Client: The target is a bacterial DUF4926 domain-containing protein, possibly just one domain of it: MIKELDTVVLIRDIREYGLASGDIGVVVYSYKNGDSYEVEFVTADGKTLAVLTLTSKEIRPMKNREILHVREIAEVI

The starting nanobody is: EVQLVESGGGLVQPGGSLRLSCAASGFTISGLNMSWVRQAPGKGLEWIGRIDFRGRIDYNPSLKSLVTISRDNSKNTLYLQMNSLRAEDTATYYCAKENSIYYDGDPVTGDYVYWGQGTTVTVSS

Folding the sequences together gives this model.
């Protein structure tokens, strides 16, 4: 079950926000419907990139046997 | 279910002040990124400002001196205080739950997930 403060992984691209499947976010709020979440995505320097309303169709918990990788976002200007 | 209901609109004279309210139900407003937006007759949407889940408030620079966003967590209600109103401030005012986008830590206009029905403000003598 996904809970507040959990680390979650995108399971689809969200191209309009420059996000890709595999990107990691943190749940900052859980809705009472048990399926919707507010998820914050930050870059390695601690700057917020996005805070999005996402569902269990769009995120999953991180798995115990996963190795973390990095993805550099595209530079804008 | 998520619901946002704006109120406090009406007819006001130029130079006047008005406080709009946005009552939220189905979620705790302090856990979300919330925005005020407006739409003048025949115009597009204009972002007024945002209060984020950490309590940071960011304003449209062109409106920053005219508006104040606040919230009352005990009433689960967001407010927009407007001062020195002018005819060009005539619009329907909405509160919205925002999908927030930032560039290099600075807010950028995002998409809106849940909307209220709006409250109409008319500034006329």
């Amino acid at each position: 079950m996904i809970k507040e403060l959990d680390t979650v992984v995108l399971i689809r691209d969200i191209r309009e926000y420059g996000l890709a499947s595999g990107d990691i976010g943190v749940v900052v709020y859980s809705y009472k419907n048990g399926d919707s979440y507010e998820v914050e995505f930050v870059t390695a320097d601690g700057k917020t990139l996005a805070v999005l309303t996402l569902t269990s169709k769009e995120i999953r918990p991180m798995k115990n046997r996963e190795i973390l990788h990095v993805r550099e976002i595209a530079e804008v200007i | 279910e998520v619901q946002l209901v704006e109120s406090g609109g009406g007819l006001v004279q130029p130079g006047g002040s008005l406080r709009l309210s946005c009552a939220a139900s189905g979620f705790t407003i302090s856990g979300l990124n919330m925005s005020w937006v407006r739409q003048a007759p025949g115009k597009g949407l204009e972002w007024i400002g945002r209060i984020d889940f950490r309590g940071r408030i960011d304003y449209n620079p062109s409106l920053k001196s005219l508006v104040t966003i606040s919230r009352d967590n005990s009433k689960n209600t967001l407010y927009l205080q407007m001062n020195s109103l002018r005819a060009e401030d005539t619009a329907t005012y909405y509160c919205a739950k925002e999908n927030s986008i930032y560039y290099d830590g600075d807010p950028v206009t995002g998409d809106y997930v849940y909307w209220g029905q709006g409250t109409t403000v008319t500034v006329s003598s």

Where do they meet?

Consultant: Every structure and binding effect discussed here is a prediction, not a measurement. The site lies mostly on the target's strands. CDR1 covers target Tyr29 and Tyr31, while CDR3 pairs backbone to backbone with target Leu49 and Val51 and reaches target Tyr17 in a loop. Binder Arg54, Lys97 and Asp104 form salt bridges with target Glu40, Glu38 and Lys47, respectively.

Client: The first step is Gly105→Pro + Val113→Tyr, in CDR3. How does it fare?

Consultant: It is strongly disfavored by the calculation. Binder Gly105 only grazes target Lys47 and Thr48, and Val113 rests against target Thr53. The variant has no reliable pose. A stiffened loop or an oversized ring could be responsible, but the substitutions cannot be separated.

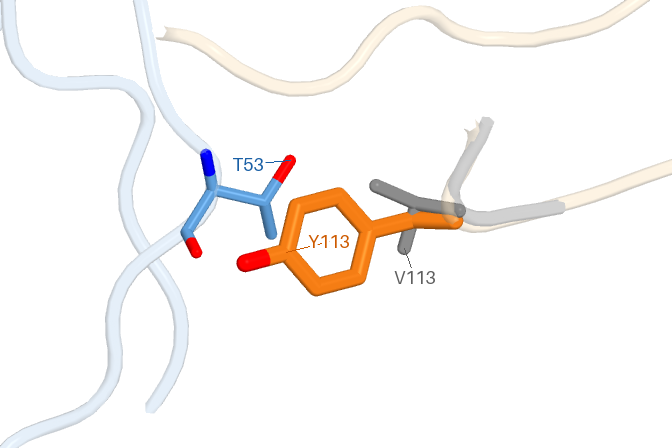
Val113→Tyr is overlaid on the earlier pose near target Thr53, with the old side chain gray, the new one orange and the target blue. The close-ups each come from a single predicted structure, whose polar contacts are dashed; some don't hold up in repeat predictions, and the text doesn't count them.

Client: What about Ser100→Asp + Asp111→Asn, also in CDR3?

Consultant: The pair underperforms badly in silico. Originally, binder Ser100 shares a backbone hydrogen bond with target Val51, and Asp111 hydrogen-bonds to target Tyr17. With the negative charge relocated, no dependable pose emerges to show what replaces those contacts.

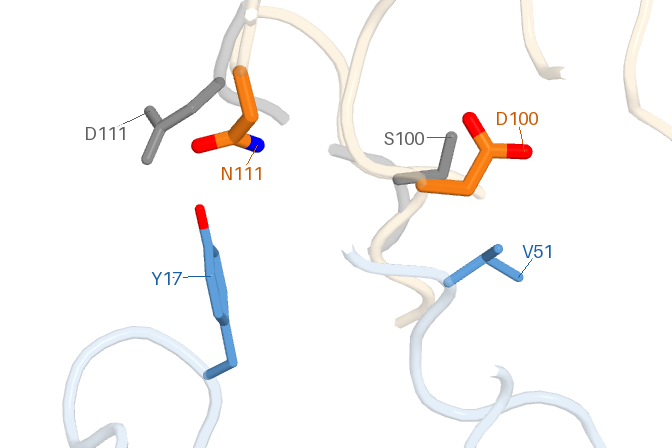
Ser100→Asp + Asp111→Asn is shown with target Tyr17 and Val51.

Client: And Tyr102→Ile?

Consultant: The calculation disfavors it. Binder Tyr102 lies against target Thr48 and Leu49, pairing with the latter's backbone. The isoleucine variant cannot be placed confidently. Perhaps a flat ring covers this stretch better than a short, branched chain.

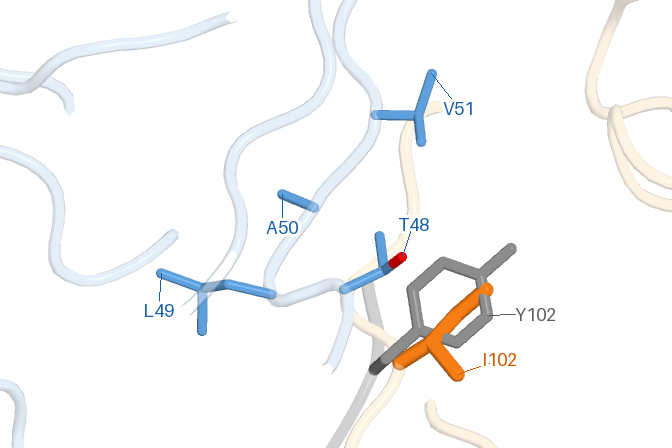
Tyr102→Ile appears beside target Thr48, Leu49, Ala50 and Val51.

Client: How does Asp111→Ile do?

Consultant: It underperforms in silico. Isoleucine's side chain cannot reproduce aspartate's hydrogen bond to target Tyr17. That is a plausible cause, though the new pose is too uncertain to confirm it.

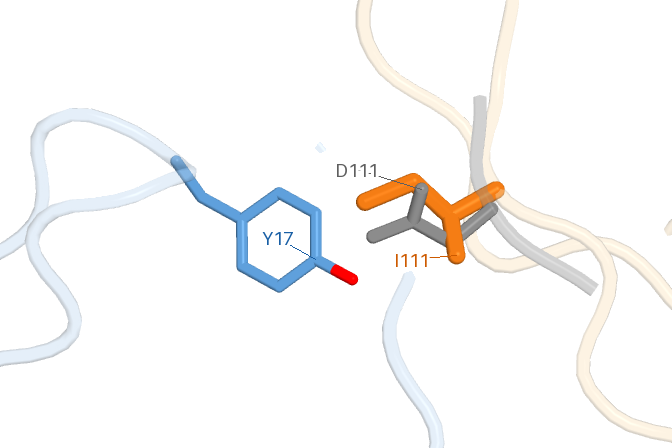
Asp111→Ile is drawn with target Tyr17.

Client: Next is Asn99→Tyr + Asp104→Ser, in the same loop.

Consultant: This is heavily disfavored by the calculation, so the starting design remains the current lead. Binder Asn99 touches target Leu52 and hydrogen-bonds to the backbone of target Thr53, while Asp104 pairs with target Lys47. Tyrosine adds bulk and serine removes a charge, but neither can be blamed individually, and the pose is unresolved.

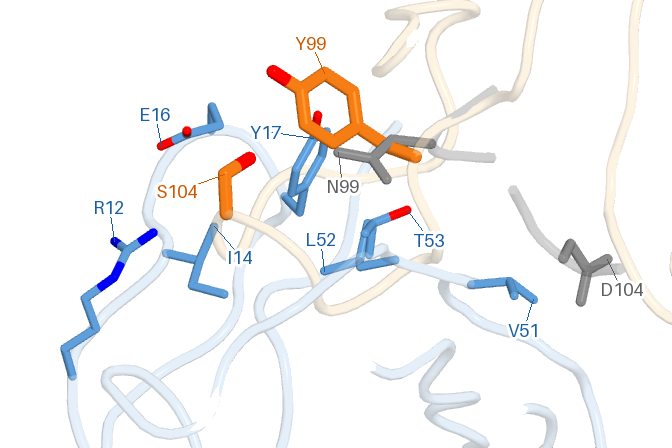
Asn99→Tyr + Asp104→Ser is overlaid on the earlier pose, near target residues including Tyr17, Val51, Leu52 and Thr53.

Client: What happens with Ser100→Leu?

Consultant: It outperforms the start in silico and becomes the current lead. The backbone bond to target Val51 persists, and binder Asp111 gains a backbone hydrogen bond to target Tyr17. Binder Asn33 and Phe53 lose contact with target Val51 and Val28, respectively. Leucine shows no new packing of its own, so it may act by shaping the loop.

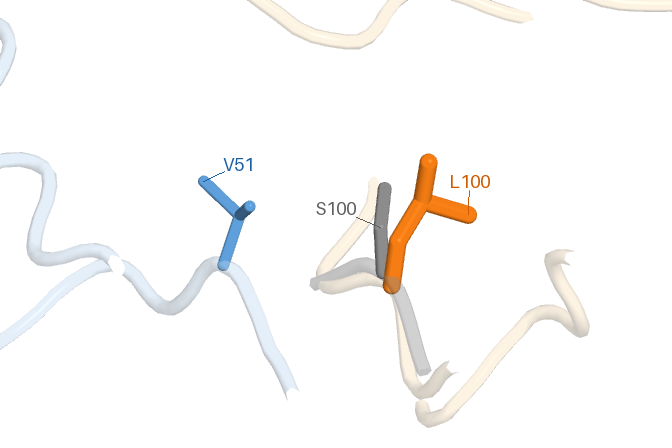
Ser100→Leu is shown opposite target Val51.

Client: And Leu100→Tyr from there?

Consultant: That underperforms by a wide margin in silico. Leucine's backbone pairing with target Val51 gives way to an uncertain pose. Tyrosine offers the same backbone groups, which suggests that its ring is hard to accommodate.

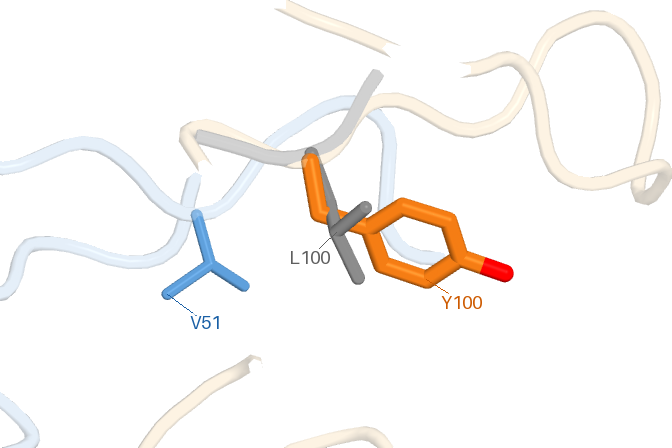
Leu100→Tyr appears with target Val51.

Client: In CDR1, what does Gly31→Pro do?

Consultant: It is favored by the calculation and joins Leu100 in the current lead. Glycine has no lasting target contact, whereas proline sits against target Tyr29. Proline often packs well on aromatic rings and also restrains the backbone. These effects may outweigh three losses: binder Val2 against target Tyr31, binder Tyr103 against target Val76, and binder Asp111's backbone bond to target Tyr17.

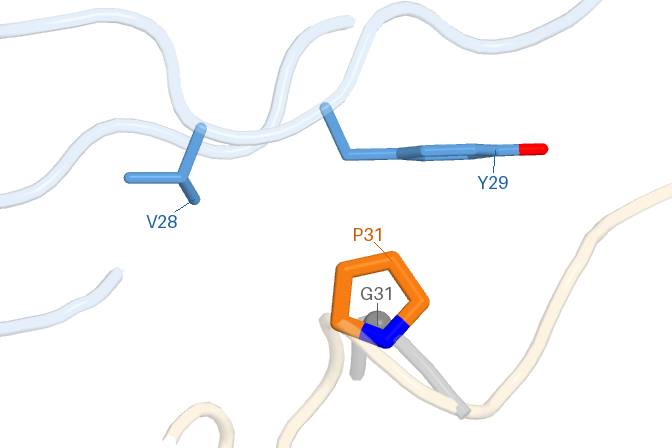
Gly31→Pro is drawn beside target Val28 and Tyr29.

Client: Back in CDR3, Tyr103→Ile?

Consultant: The calculation finds it about level, and it is not kept. Neither residue holds a steady contact with the target, which probably explains the indifference.

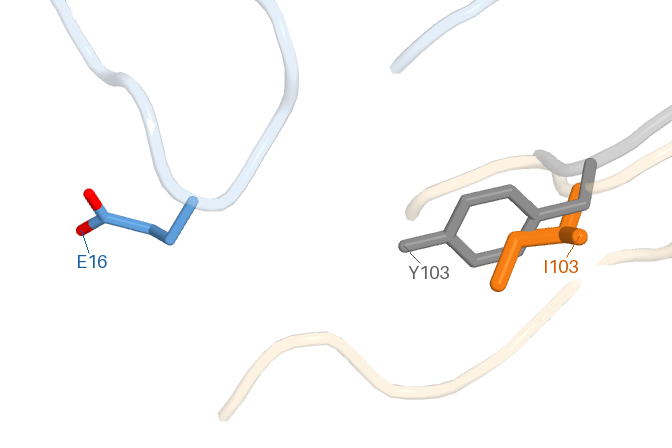
Tyr103→Ile is shown with target Glu16.

Client: How about Thr28→Pro + Leu100→Ser, spanning CDR1 and CDR3?

Consultant: Together they are strongly disfavored by the calculation. Binder Pro28 still touches target Tyr29 but loses threonine's backbone hydrogen bond to it, consistent with proline lacking a backbone NH. Binder Ser100 keeps the pairing with target Val51 but undoes an earlier gain. Either change could contribute.

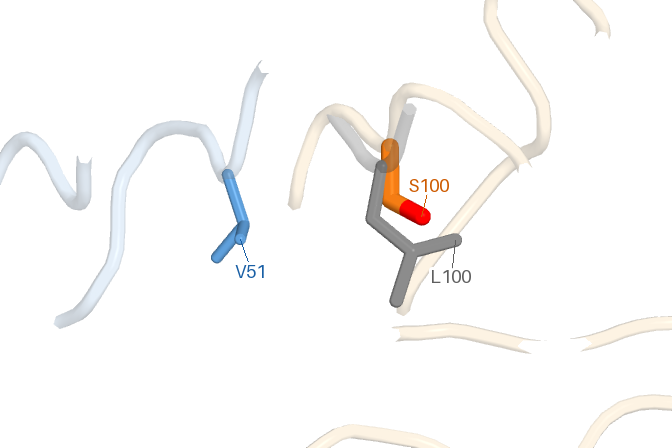
Leu100→Ser appears beside target Val51.

Client: And Asn99→Ser?

Consultant: It underperforms the current lead in silico. Serine still touches target Leu52, but the hydrogen bond to the backbone of target Thr53 is absent in this model. The shorter side chain may fit the spot less well.

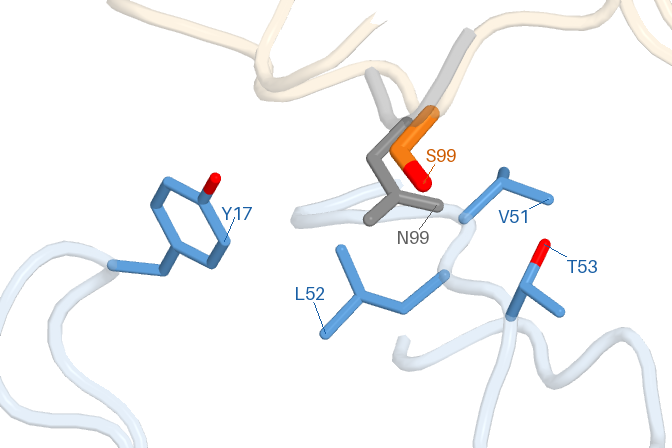
Asn99→Ser is drawn among target Tyr17, Val51, Leu52 and Thr53.

Client: What comes of Phe27→Val + Ile29→Leu, in CDR1?

Consultant: The calculation favors this step, and both substitutions enter the current lead. Binder Val27 contacts target Tyr29 and Tyr31 as phenylalanine does, and binder position 29 has no steady target contact either way. Around target Tyr31, binder Val2 regains contact, Tyr114 adds a hydrogen bond and Leu32 loses contact. Binder Asp111's backbone bond to target Tyr17 also returns. The loops may be settling differently, though neither substitution can take sole credit.

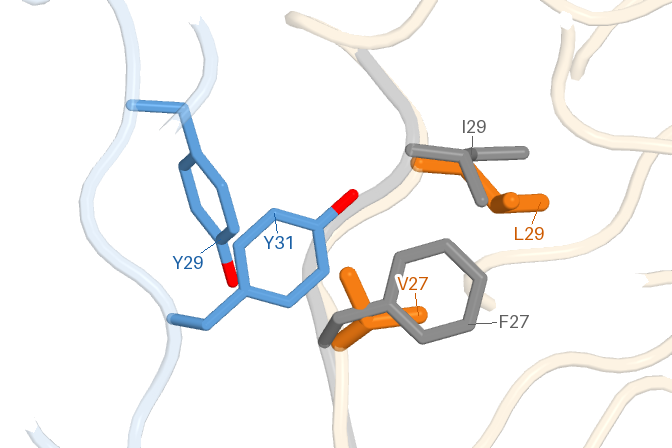
Phe27→Val + Ile29→Leu is shown with target Tyr29 and Tyr31.

Client: Then Val113→Ala, in CDR3?

Consultant: It is disfavored by the calculation. Alanine retains valine's contact with target Thr53, and binder Asn99 even gains a hydrogen bond to that residue. The contacts do not explain this result.

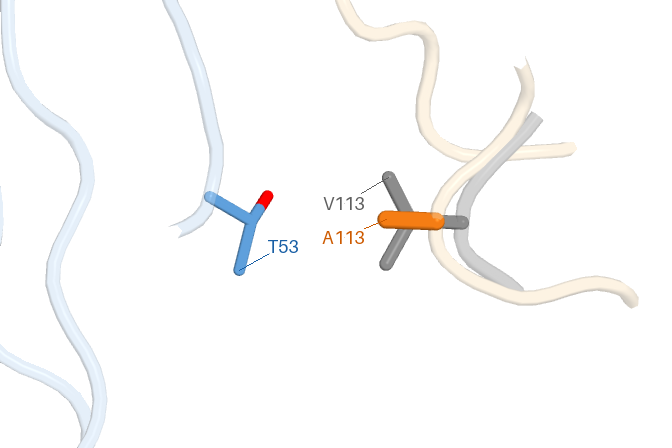
Val113→Ala appears next to target Thr53.

Client: And next door, Tyr114→Arg?

Consultant: In silico, it underperforms. Tyrosine both packs against and hydrogen-bonds to target Tyr31, while arginine finds no stable partner. Binder Leu32 and Val113 also lose contact with target Tyr29 and Thr53, respectively, and Asp111 loses its backbone bond to target Tyr17. The ring may brace the interface in a way a flexible, charged chain cannot.

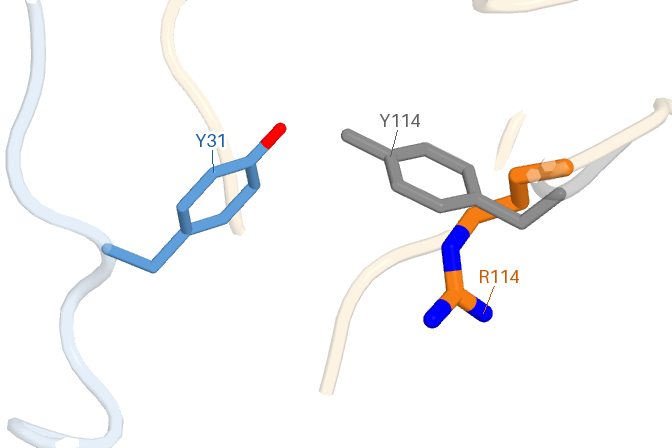
Tyr114→Arg is drawn with target Tyr31.

Client: What does Asn99→Tyr do alone?

Consultant: The calculation disfavors it sharply. Tyrosine keeps asparagine's contacts and adds packing against target Tyr17 and Thr53, and binder Gly110 gains a backbone bond to target Tyr17. However, binder Asp111 loses its hydrogen bonding to that residue. The larger ring seems to disrupt a more valuable arrangement than it creates.

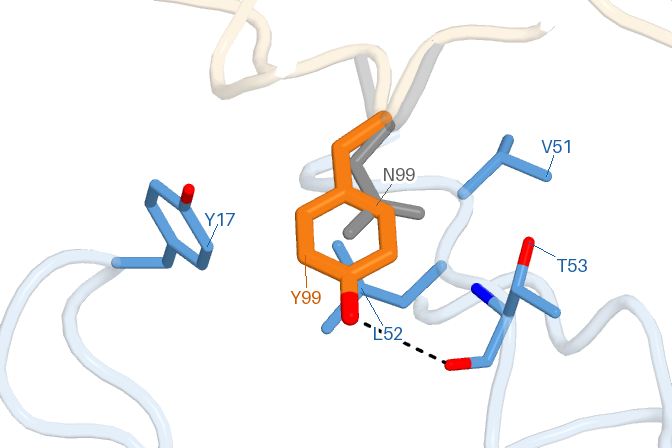
Asn99→Tyr is shown among target Tyr17, Val51, Leu52 and Thr53.

Client: And Asn99→Ser, now on the lead carrying Val27 and Leu29?

Consultant: Again it underperforms in silico. This time serine keeps both the contact with target Leu52 and the bond to target Thr53's backbone, while binder Asp111 loses its backbone bond to target Tyr17. Losing the Thr53 bond therefore cannot explain both serine results, and asparagine's overall fit is the likelier reason.

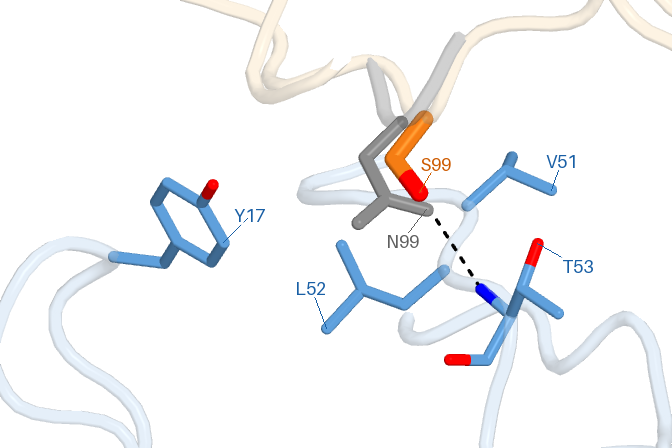
Asn99→Ser appears with target Tyr17, Val51, Leu52 and Thr53.

Client: Which design is best overall?

Consultant: The one carrying Phe27→Val + Ile29→Leu + Gly31→Pro + Ser100→Leu. It far outperforms the start in silico, and its interface is predicted with moderate confidence. Its sequence is: EVQLVESGGGLVQPGGSLRLSCAASGVTLSPLNMSWVRQAPGKGLEWIGRIDFRGRIDYNPSLKSLVTISRDNSKNTLYLQMNSLRAEDTATYYCAKENLIYYDGDPVTGDYVYWGQGTTVTVSS

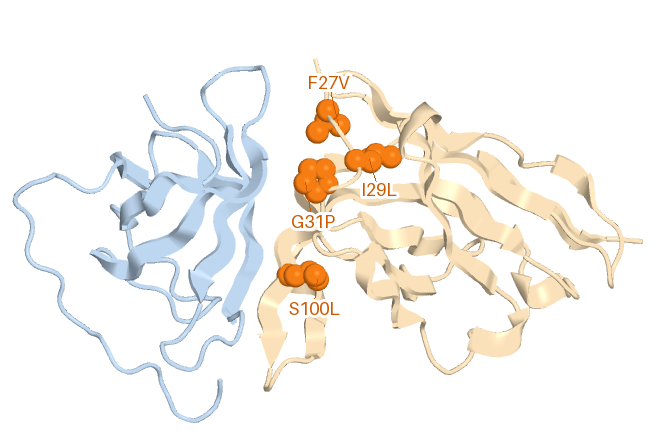
The whole complex shows the target in pale blue and the binder in pale orange, with side chains that differ from the start as orange spheres.

Client: So what does this target want from a binder?

Consultant: Around target Tyr29 and Tyr31, the predictions favor proline at binder position 31, tyrosine at 114, and Val27 with Leu29 as a pair. Binder Thr28 supplies a backbone hydrogen bond there.

Along target Leu49 to Thr53, they favor backbone pairing from CDR3, with leucine at 100, an aromatic tyrosine at 102, a mid-sized polar asparagine at 99 and valine at 113. Aspartate at 111 provides hydrogen bonding to target Tyr17. Binder Arg54 and Lys97 complement target Glu40 and Glu38, although no step tests them.

The predictions argue against tyrosine at binder 99 or 100, shrinking 99 or 113, isoleucine at 102 or 111, and arginine at 114. They favor side chains that fit while preserving neighboring hydrogen bonds over those that simply touch more of the target.